User: The target is a Polaribacter C40 family peptidase, or possibly one domain of it: MRKWYIVLLILSLVITSCSSTKNVNNSSRKRVNKTVSKVDRVVANALKYEGVKYRFGGTTTKGMDCSGIVYVSYLEENIQLPRISRDMAKRGRKIALKKAKKGDLLFFKTSKKGRGINHVGLIIAVSNGSIRFIHATTSKGVIISDLSQKYWKNAYVKTNRIL

The starting nanobody is: EVQLVESGGGLVQAGGSLRLSCAASGSISLGFLARWYRQAPGKQRELVASIYDNGATDYVDSVKGRFTISRDNAENTLYLQMNSLKPEDTAVYYCWDVLLSGNPGSYWGQGTQVTVSS

The predicted pose of the binder on its target:
Amino acid sequence: MRKWYIVLLILSLVITSCSSTKNVNNSSRKRVNKTVSKVDRVVANALKYEGVKYRFGGTTTKGMDCSGIVYVSYLEENIQLPRISRDMAKRGRKIALKKAKKGDLLFFKTSKKGRGINHVGLIIAVSNGSIRFIHATTSKGVIISDLSQKYWKNAYVKTNRIL
Amino acid sequence: EVQLVESGGGLVQAGGSLRLSCAASGSISLGFLARWYRQAPGKQRELVASIYDNGATDYVDSVKGRFTISRDNAENTLYLQMNSLKPEDTAVYYCWDVLLSGNPGSYWGQGTQVTVSS
């Protein structure tokens, strides 16, 4: 009779230990966290268009303009922006350049004669003070540039955050 | 200055496997998005696979189930495991990273040649 109680106690302890070991499977739930954020999807959407030729008013792989690539990249995530860059510049929150993040919009004035914003780019990466953005240019189509480049640094006006 | 260097290409028969590697020079970390591209003779460079820093992946339909993109953040290395290779996979393969590639502009490395014989 006393030996059976010892065996039952040992069996009970073994079952408890097995149950505790089975609870370690909580690490498998981390795979659900592999969803891509909306900001990352907007940036990835824009990056599909790298190398597309410039086309005034364009929004497709047949050709794009500067606001067109931003417009479609956000629209693919169900965020409709104004179609032209000067109106886009009125949307979202103004962000200090030192606080800029991927997904933010850079606005530029590239014309000496016109007033105000006439160009837009989408920030794809910020690292070690480098700000890289994708935009459509008349000469090279959709390219990635760095804001430290003298032309773009001098044309820079402001940064807005949509997301 | 910063370079991505592709390696691991070669000649393989159809149905074979290759593992491509891509290393960044120096101690520079990969960005949130890294990719493999390929360019077959006479064709435009095309996207093959993407990987995010959280491990999420995406593939072009023609390689789904055969190719696996992976990254080792400790070694700052991008990989492409290519299984069940077909003659149409013959191309120069290029790696890409959102922080490193395109400075200045859209510079591409030499790539690594993959040749699949029938």

Where is the site?

Reply: It spans a target helix carrying D40, R41, V43, A44 and L47, strands bearing I124, R132, I144 and D146, and loop residues including N33 to V36, E50 and K102. All structures and binding changes here are computed, with no measurement to confirm them.

User: After P104A, does the nanobody bind more or less avidly?

Reply: More avidly, the prediction suggests. In CDR3, P104 has no lasting target contact, whereas alanine rests against target R132. Binder A56 also gains contact with target K34. Removing proline's ring may let the loop settle closer. This variant becomes the current lead.

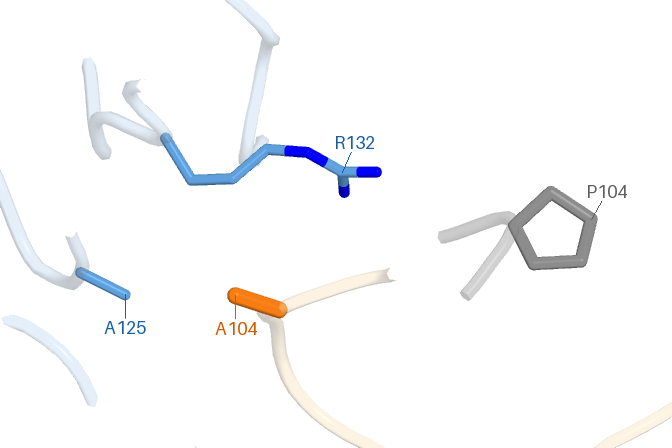
P104A near target A125 and R132, with the old binder overlaid on the new pose, the old side chain gray, the new orange and target residues blue. Dashes in these pictures mark polar contacts in a single prediction; the discussion ignores those that don't recur across predictions.

User: Does D58E/V98I bring stronger binding than the current lead's?

Reply: Yes, stronger binding is predicted. The pose shifts, and CDR3 position 98 trades target L47 for I124. In CDR2, E58 grazes target V36 and R41, where D58 has no steady partner. Longer side chains may help, though neither replacement is tested alone. Both carry forward.

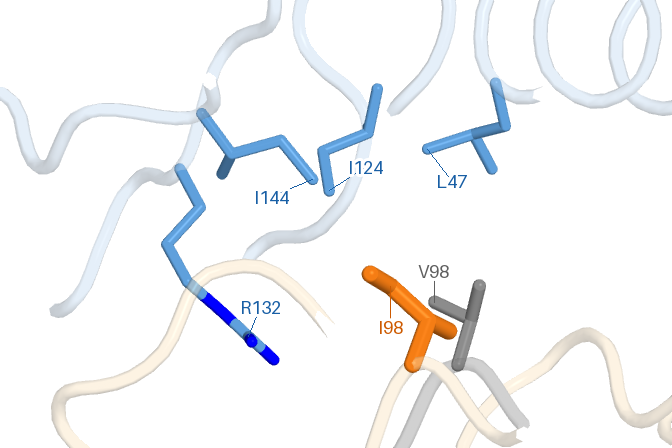
V98I with target L47, I124, R132 and I144.

User: So if I introduce F32D/N54K, does binding go down?

Reply: Yes, predicted binding drops sharply. In the current lead, F32 of CDR1 nestles against target D40, V43, L47 and K102, while N54 of CDR2 hydrogen-bonds to target K34 and T35. The variant has no reliable pose. Each new charge could be repelled, aspartate by target D40 and lysine by target K34.

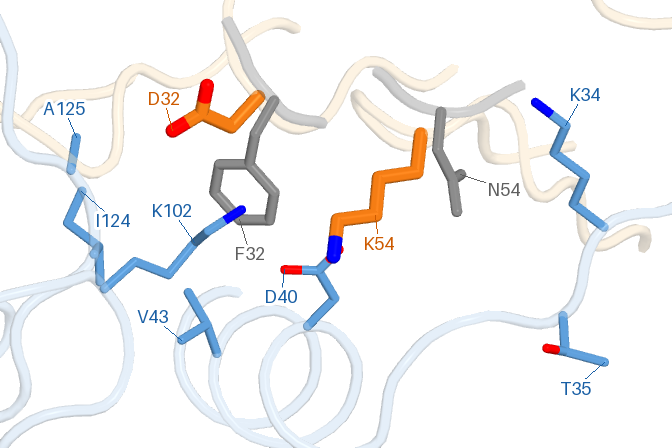
F32D/N54K overlaid on the earlier pose, with target K34, T35, D40, V43 and K102.

User: Pick the word for L33I/I98G binding: stronger or weaker?

Reply: Weaker, by a wide computed margin. Binder L33 ordinarily touches target A44, and binder I98 meets target I124, but this variant cannot be placed with confidence. Glycine removes a hydrophobic side chain, and isoleucine branches closer to the backbone than leucine, so either could spoil the fit.

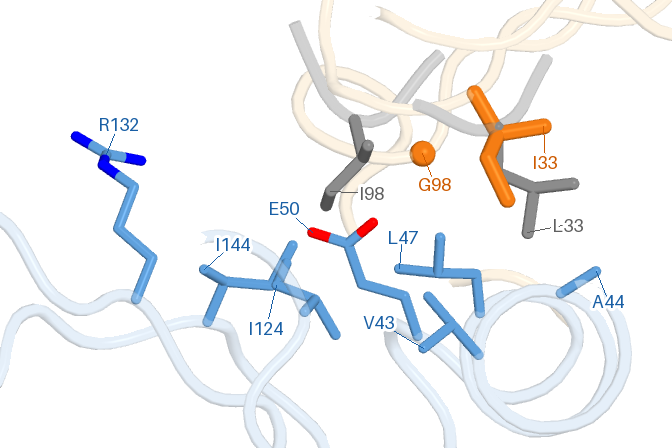
L33I/I98G with target V43, A44, L47 and I124.

User: Does F32I strengthen or weaken the complex?

Reply: It weakens the modelled complex greatly. No dependable pose remains once binder F32 loses its ring. Isoleucine is also hydrophobic, so the target patch around V43 and L47 probably needs phenylalanine's reach or flat shape too.

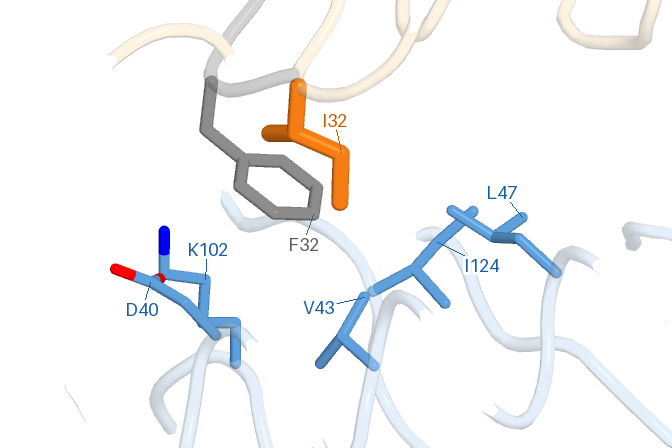
F32I with target D40, V43, L47, K102 and I124.

User: After F32R/L99R, is binding more or less avid?

Reply: Far less avid, by prediction, and the pose is uncertain. Charged side chains replace both the binder's F32 ring and L99 of CDR3, whose backbone hydrogen-bonds to target R132. Repulsion from target K102 and R132 is plausible.

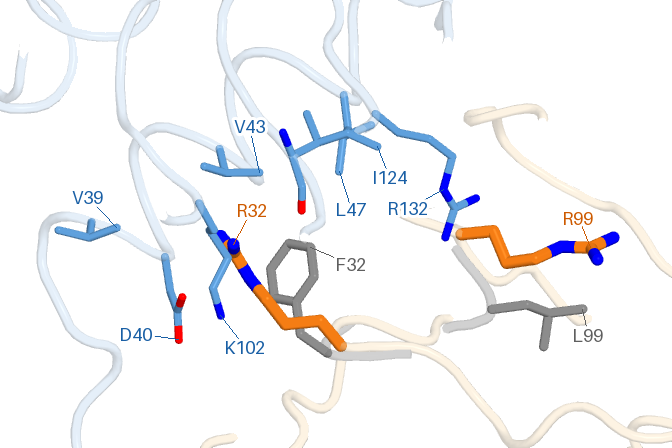
F32R/L99R overlaid on the earlier pose, with target D40, V43, L47, K102 and R132.

User: Does A34L/A104P bind more strongly than the current lead?

Reply: No, predicted binding weakens. Binder position 34 has no steady target contact either way, but proline loses the backbone hydrogen bond that A104 now makes to target R132. The pose shifts, separating binder F32 from target L47, and binder L33 and R35 from target A44. A new bond from binder N103 to R132 apparently cannot compensate.

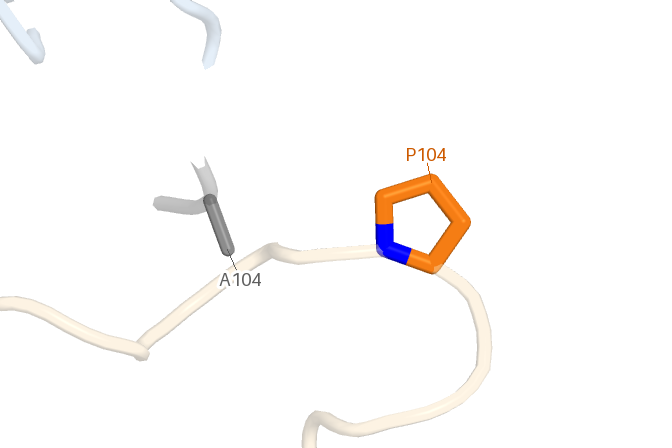
A104P, with the old binder overlaid on the new pose and no target residue near enough to draw.

User: If I introduce Y52H, does binding drop?

Reply: Yes, steeply in the calculation. Y52 of CDR2 lies against target V36, D40 and A44. Histidine keeps no stable contact, and the nanobody sits differently. Its smaller ring may be unable to span the target's loop and helix.

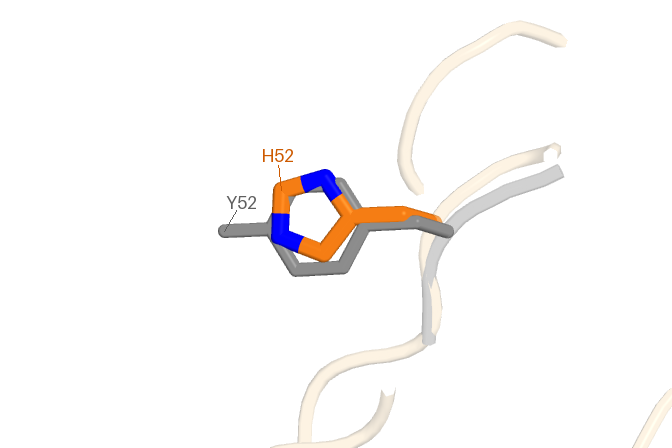
Y52H, with the old binder overlaid on the new pose and no target residue within drawing range.

User: Which describes F32I/N54Y binding, stronger or weaker?

Reply: Much weaker, as modelled. In a different pose, binder I32 meets target V36, R41 and A44 instead of phenylalanine's patch. Binder Y54 leans on target N33, giving up asparagine's hydrogen bonds to K34 and T35. Since F32I alone is already very damaging, the effect of N54Y is unclear.

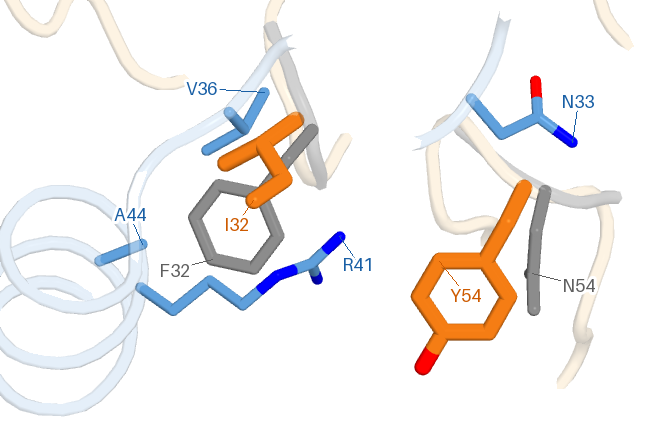
F32I/N54Y with target N33, V36, R41 and A44, the old binder overlaid on the new pose.

User: Does F32K strengthen or weaken the complex?

Reply: It is predicted to weaken it severely, leaving no trustworthy pose. Lysine could in principle pair with target D40, but the same patch holds V43, L47 and the positive K102. A flexible, charged chain seems a poor substitute for the ring.

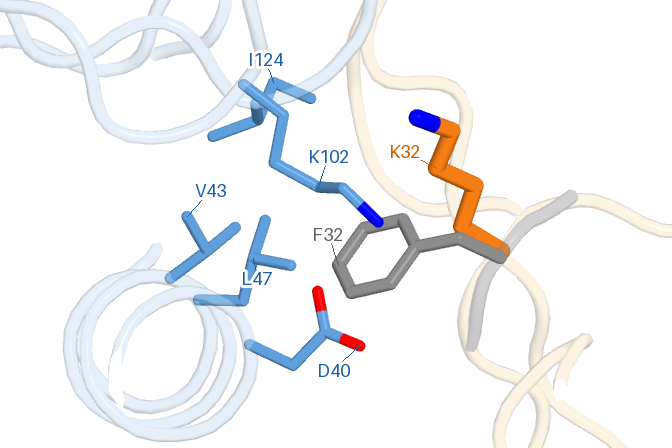
F32K overlaid on the earlier pose, with target D40, V43, L47, K102 and I124.

User: With F32W/R35Y, does the nanobody hold on more or less avidly?

Reply: Much less avidly, the computation suggests, with no convincing placement. Tryptophan is aromatic but may be too bulky for the space binder F32 fills. Tyrosine meanwhile replaces R35 of CDR1, which hydrogen-bonds to the backbone of target A44. Either replacement could be responsible.

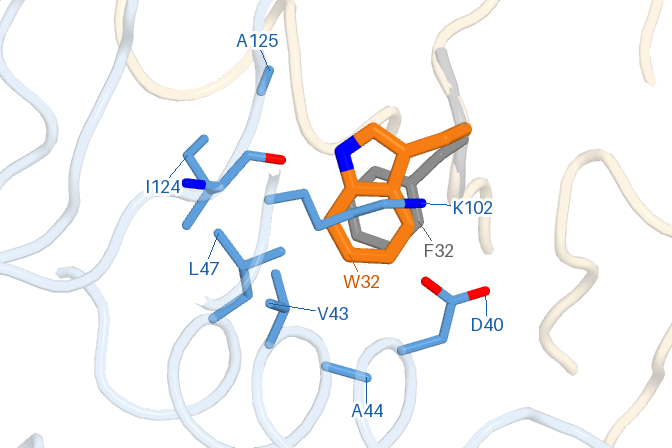
F32W overlaid on the earlier pose, with target D40, V43, A44, L47 and K102.

User: Does E58D/G105K give stronger binding than the current lead?

Reply: No, expected binding is far weaker. The pose shifts, and binder position 58 loses its light touch on target V36 and R41. G105 of CDR3 skims target E50, R132 and I144, whereas lysine only brushes L47. There may be little room for a side chain there, though E58D could contribute.

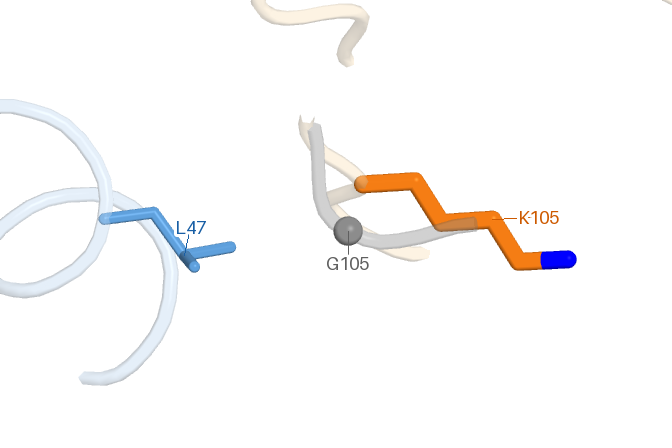
G105K with target L47, the old binder overlaid on the new pose.

User: So if I introduce A34S/L100E, does binding go down?

Reply: No, it is predicted to go up. Binder position 34 still lacks a steady contact, and E100 in CDR3, like leucine, only grazes target S127 and R132. Elsewhere, binder G105 gains a backbone-to-backbone hydrogen bond with target I144, while binder N54 loses its bond to target K34. Glutamate may suit the positive R132, but the local contacts don't explain the gain. This becomes the current lead.

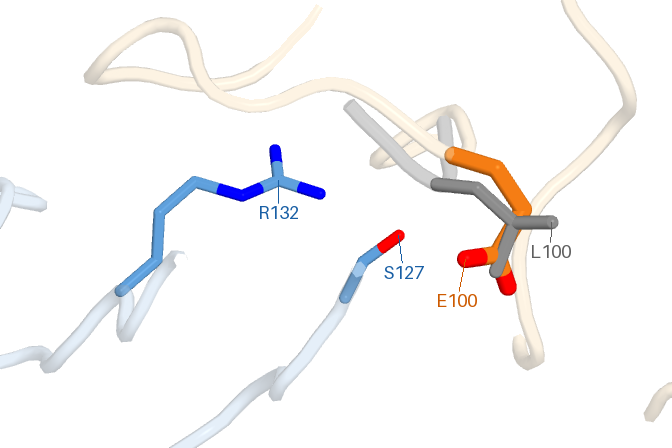
L100E with target S127 and R132.

User: Pick the word for G31S/N103G binding: stronger or weaker?

Reply: Stronger, by prediction. Position 31 in CDR1 has no steady partner before or after. In CDR3, N103 only brushes target R132, whereas the G103 backbone hydrogen-bonds to target R132 and D146. Glycine's flexibility may allow a closer turn, although its effect isn't isolated. Both replacements join the current lead.

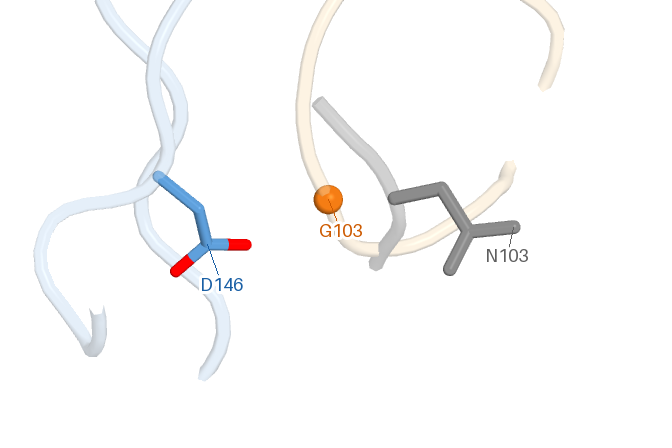
N103G with target D146.

User: Does R35H strengthen or weaken the complex?

Reply: It weakens the predicted complex. Binder R35 hydrogen-bonds to the backbone of target A44, while histidine finds no lasting contact and the pose shifts. It is probably too short to reach.

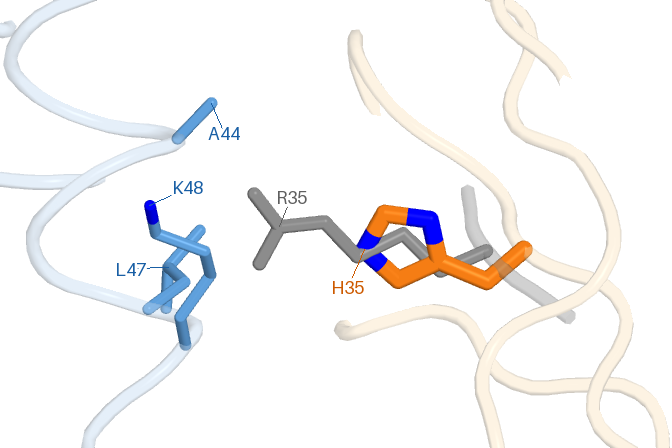
R35H with target A44, L47 and K48.

User: After F32W/S106E, is binding more or less avid?

Reply: Far less avid, as computed, and no credible pose emerges. S106 of CDR3 hydrogen-bonds to target E50 through both backbone and side chain, so glutamate would bring two negative charges together. The larger ring at binder position 32 may also be to blame.

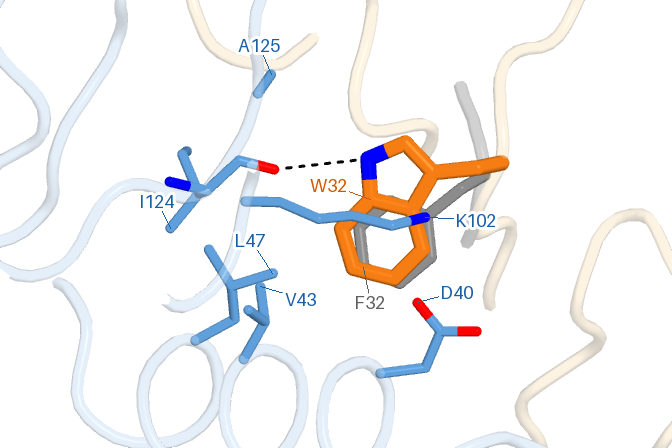
F32W with target D40, V43, L47, K102, I124 and A125.

User: Does Y52E/G105E bind more strongly than the current lead?

Reply: No, modelled binding falls greatly, and the pose is unresolved. The binder loses the Y52 ring that lies against target V36, D40 and A44, and the new acid may repel D40. Glutamate at binder position 105 could also disturb the backbone bonds to target R132 and I144.

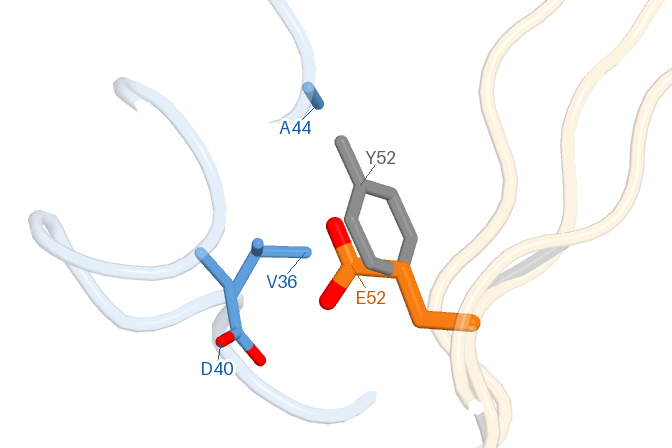
Y52E overlaid on the earlier pose, with target V36, D40 and A44.

User: Which design is best overall?

Reply: The one carrying G31S/A34S/D58E/V98I/L100E/N103G/P104A, which has a confidently modelled interface and far stronger predicted binding than the start: EVQLVESGGGLVQAGGSLRLSCAASGSISLSFLSRWYRQAPGKQRELVASIYDNGATEYVDSVKGRFTISRDNAENTLYLQMNSLKPEDTAVYYCWDILESGGAGSYWGQGTQVTVSS

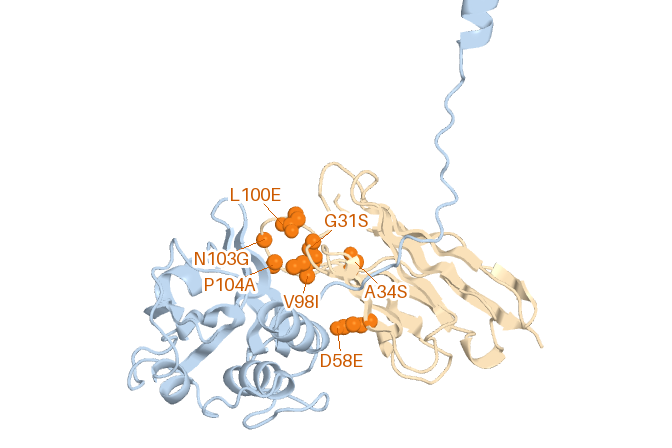
The whole final complex, with the target pale blue, the binder pale orange and side chains that differ from the start as orange spheres.

User: What does this target want from a binder?

Reply: Along the target helix, the predictions favor well-fitted rings, namely phenylalanine at binder position 32 and tyrosine at 52, plus a long hydrogen-bond donor, arginine, at 35. Binder L33, W96 and I98 add hydrophobic contact with target A44, L47 and I124, respectively. Binder N54 bonds to the backbone of target T35, and binder E58 ends up in a salt bridge with target R41.

Along the target strands, they favor a CDR3 that binds largely through its backbone, with small residues at 103 to 105. Binder positions 98, 99, 101, 103 and 105 hydrogen-bond to target R132, with G103 also reaching target D146 and G105 target I144. Beside them, the small, polar S106 holds target E50.

They argue against charged or branched aliphatic residues at binder position 32, histidine at 35 or 52, and proline at 104. On the less certain evidence of paired replacements, they also disfavor tryptophan at 32, glycine at 98, large charged residues at 105, and glutamate at 52 or 106, next to the target's own acidic residues.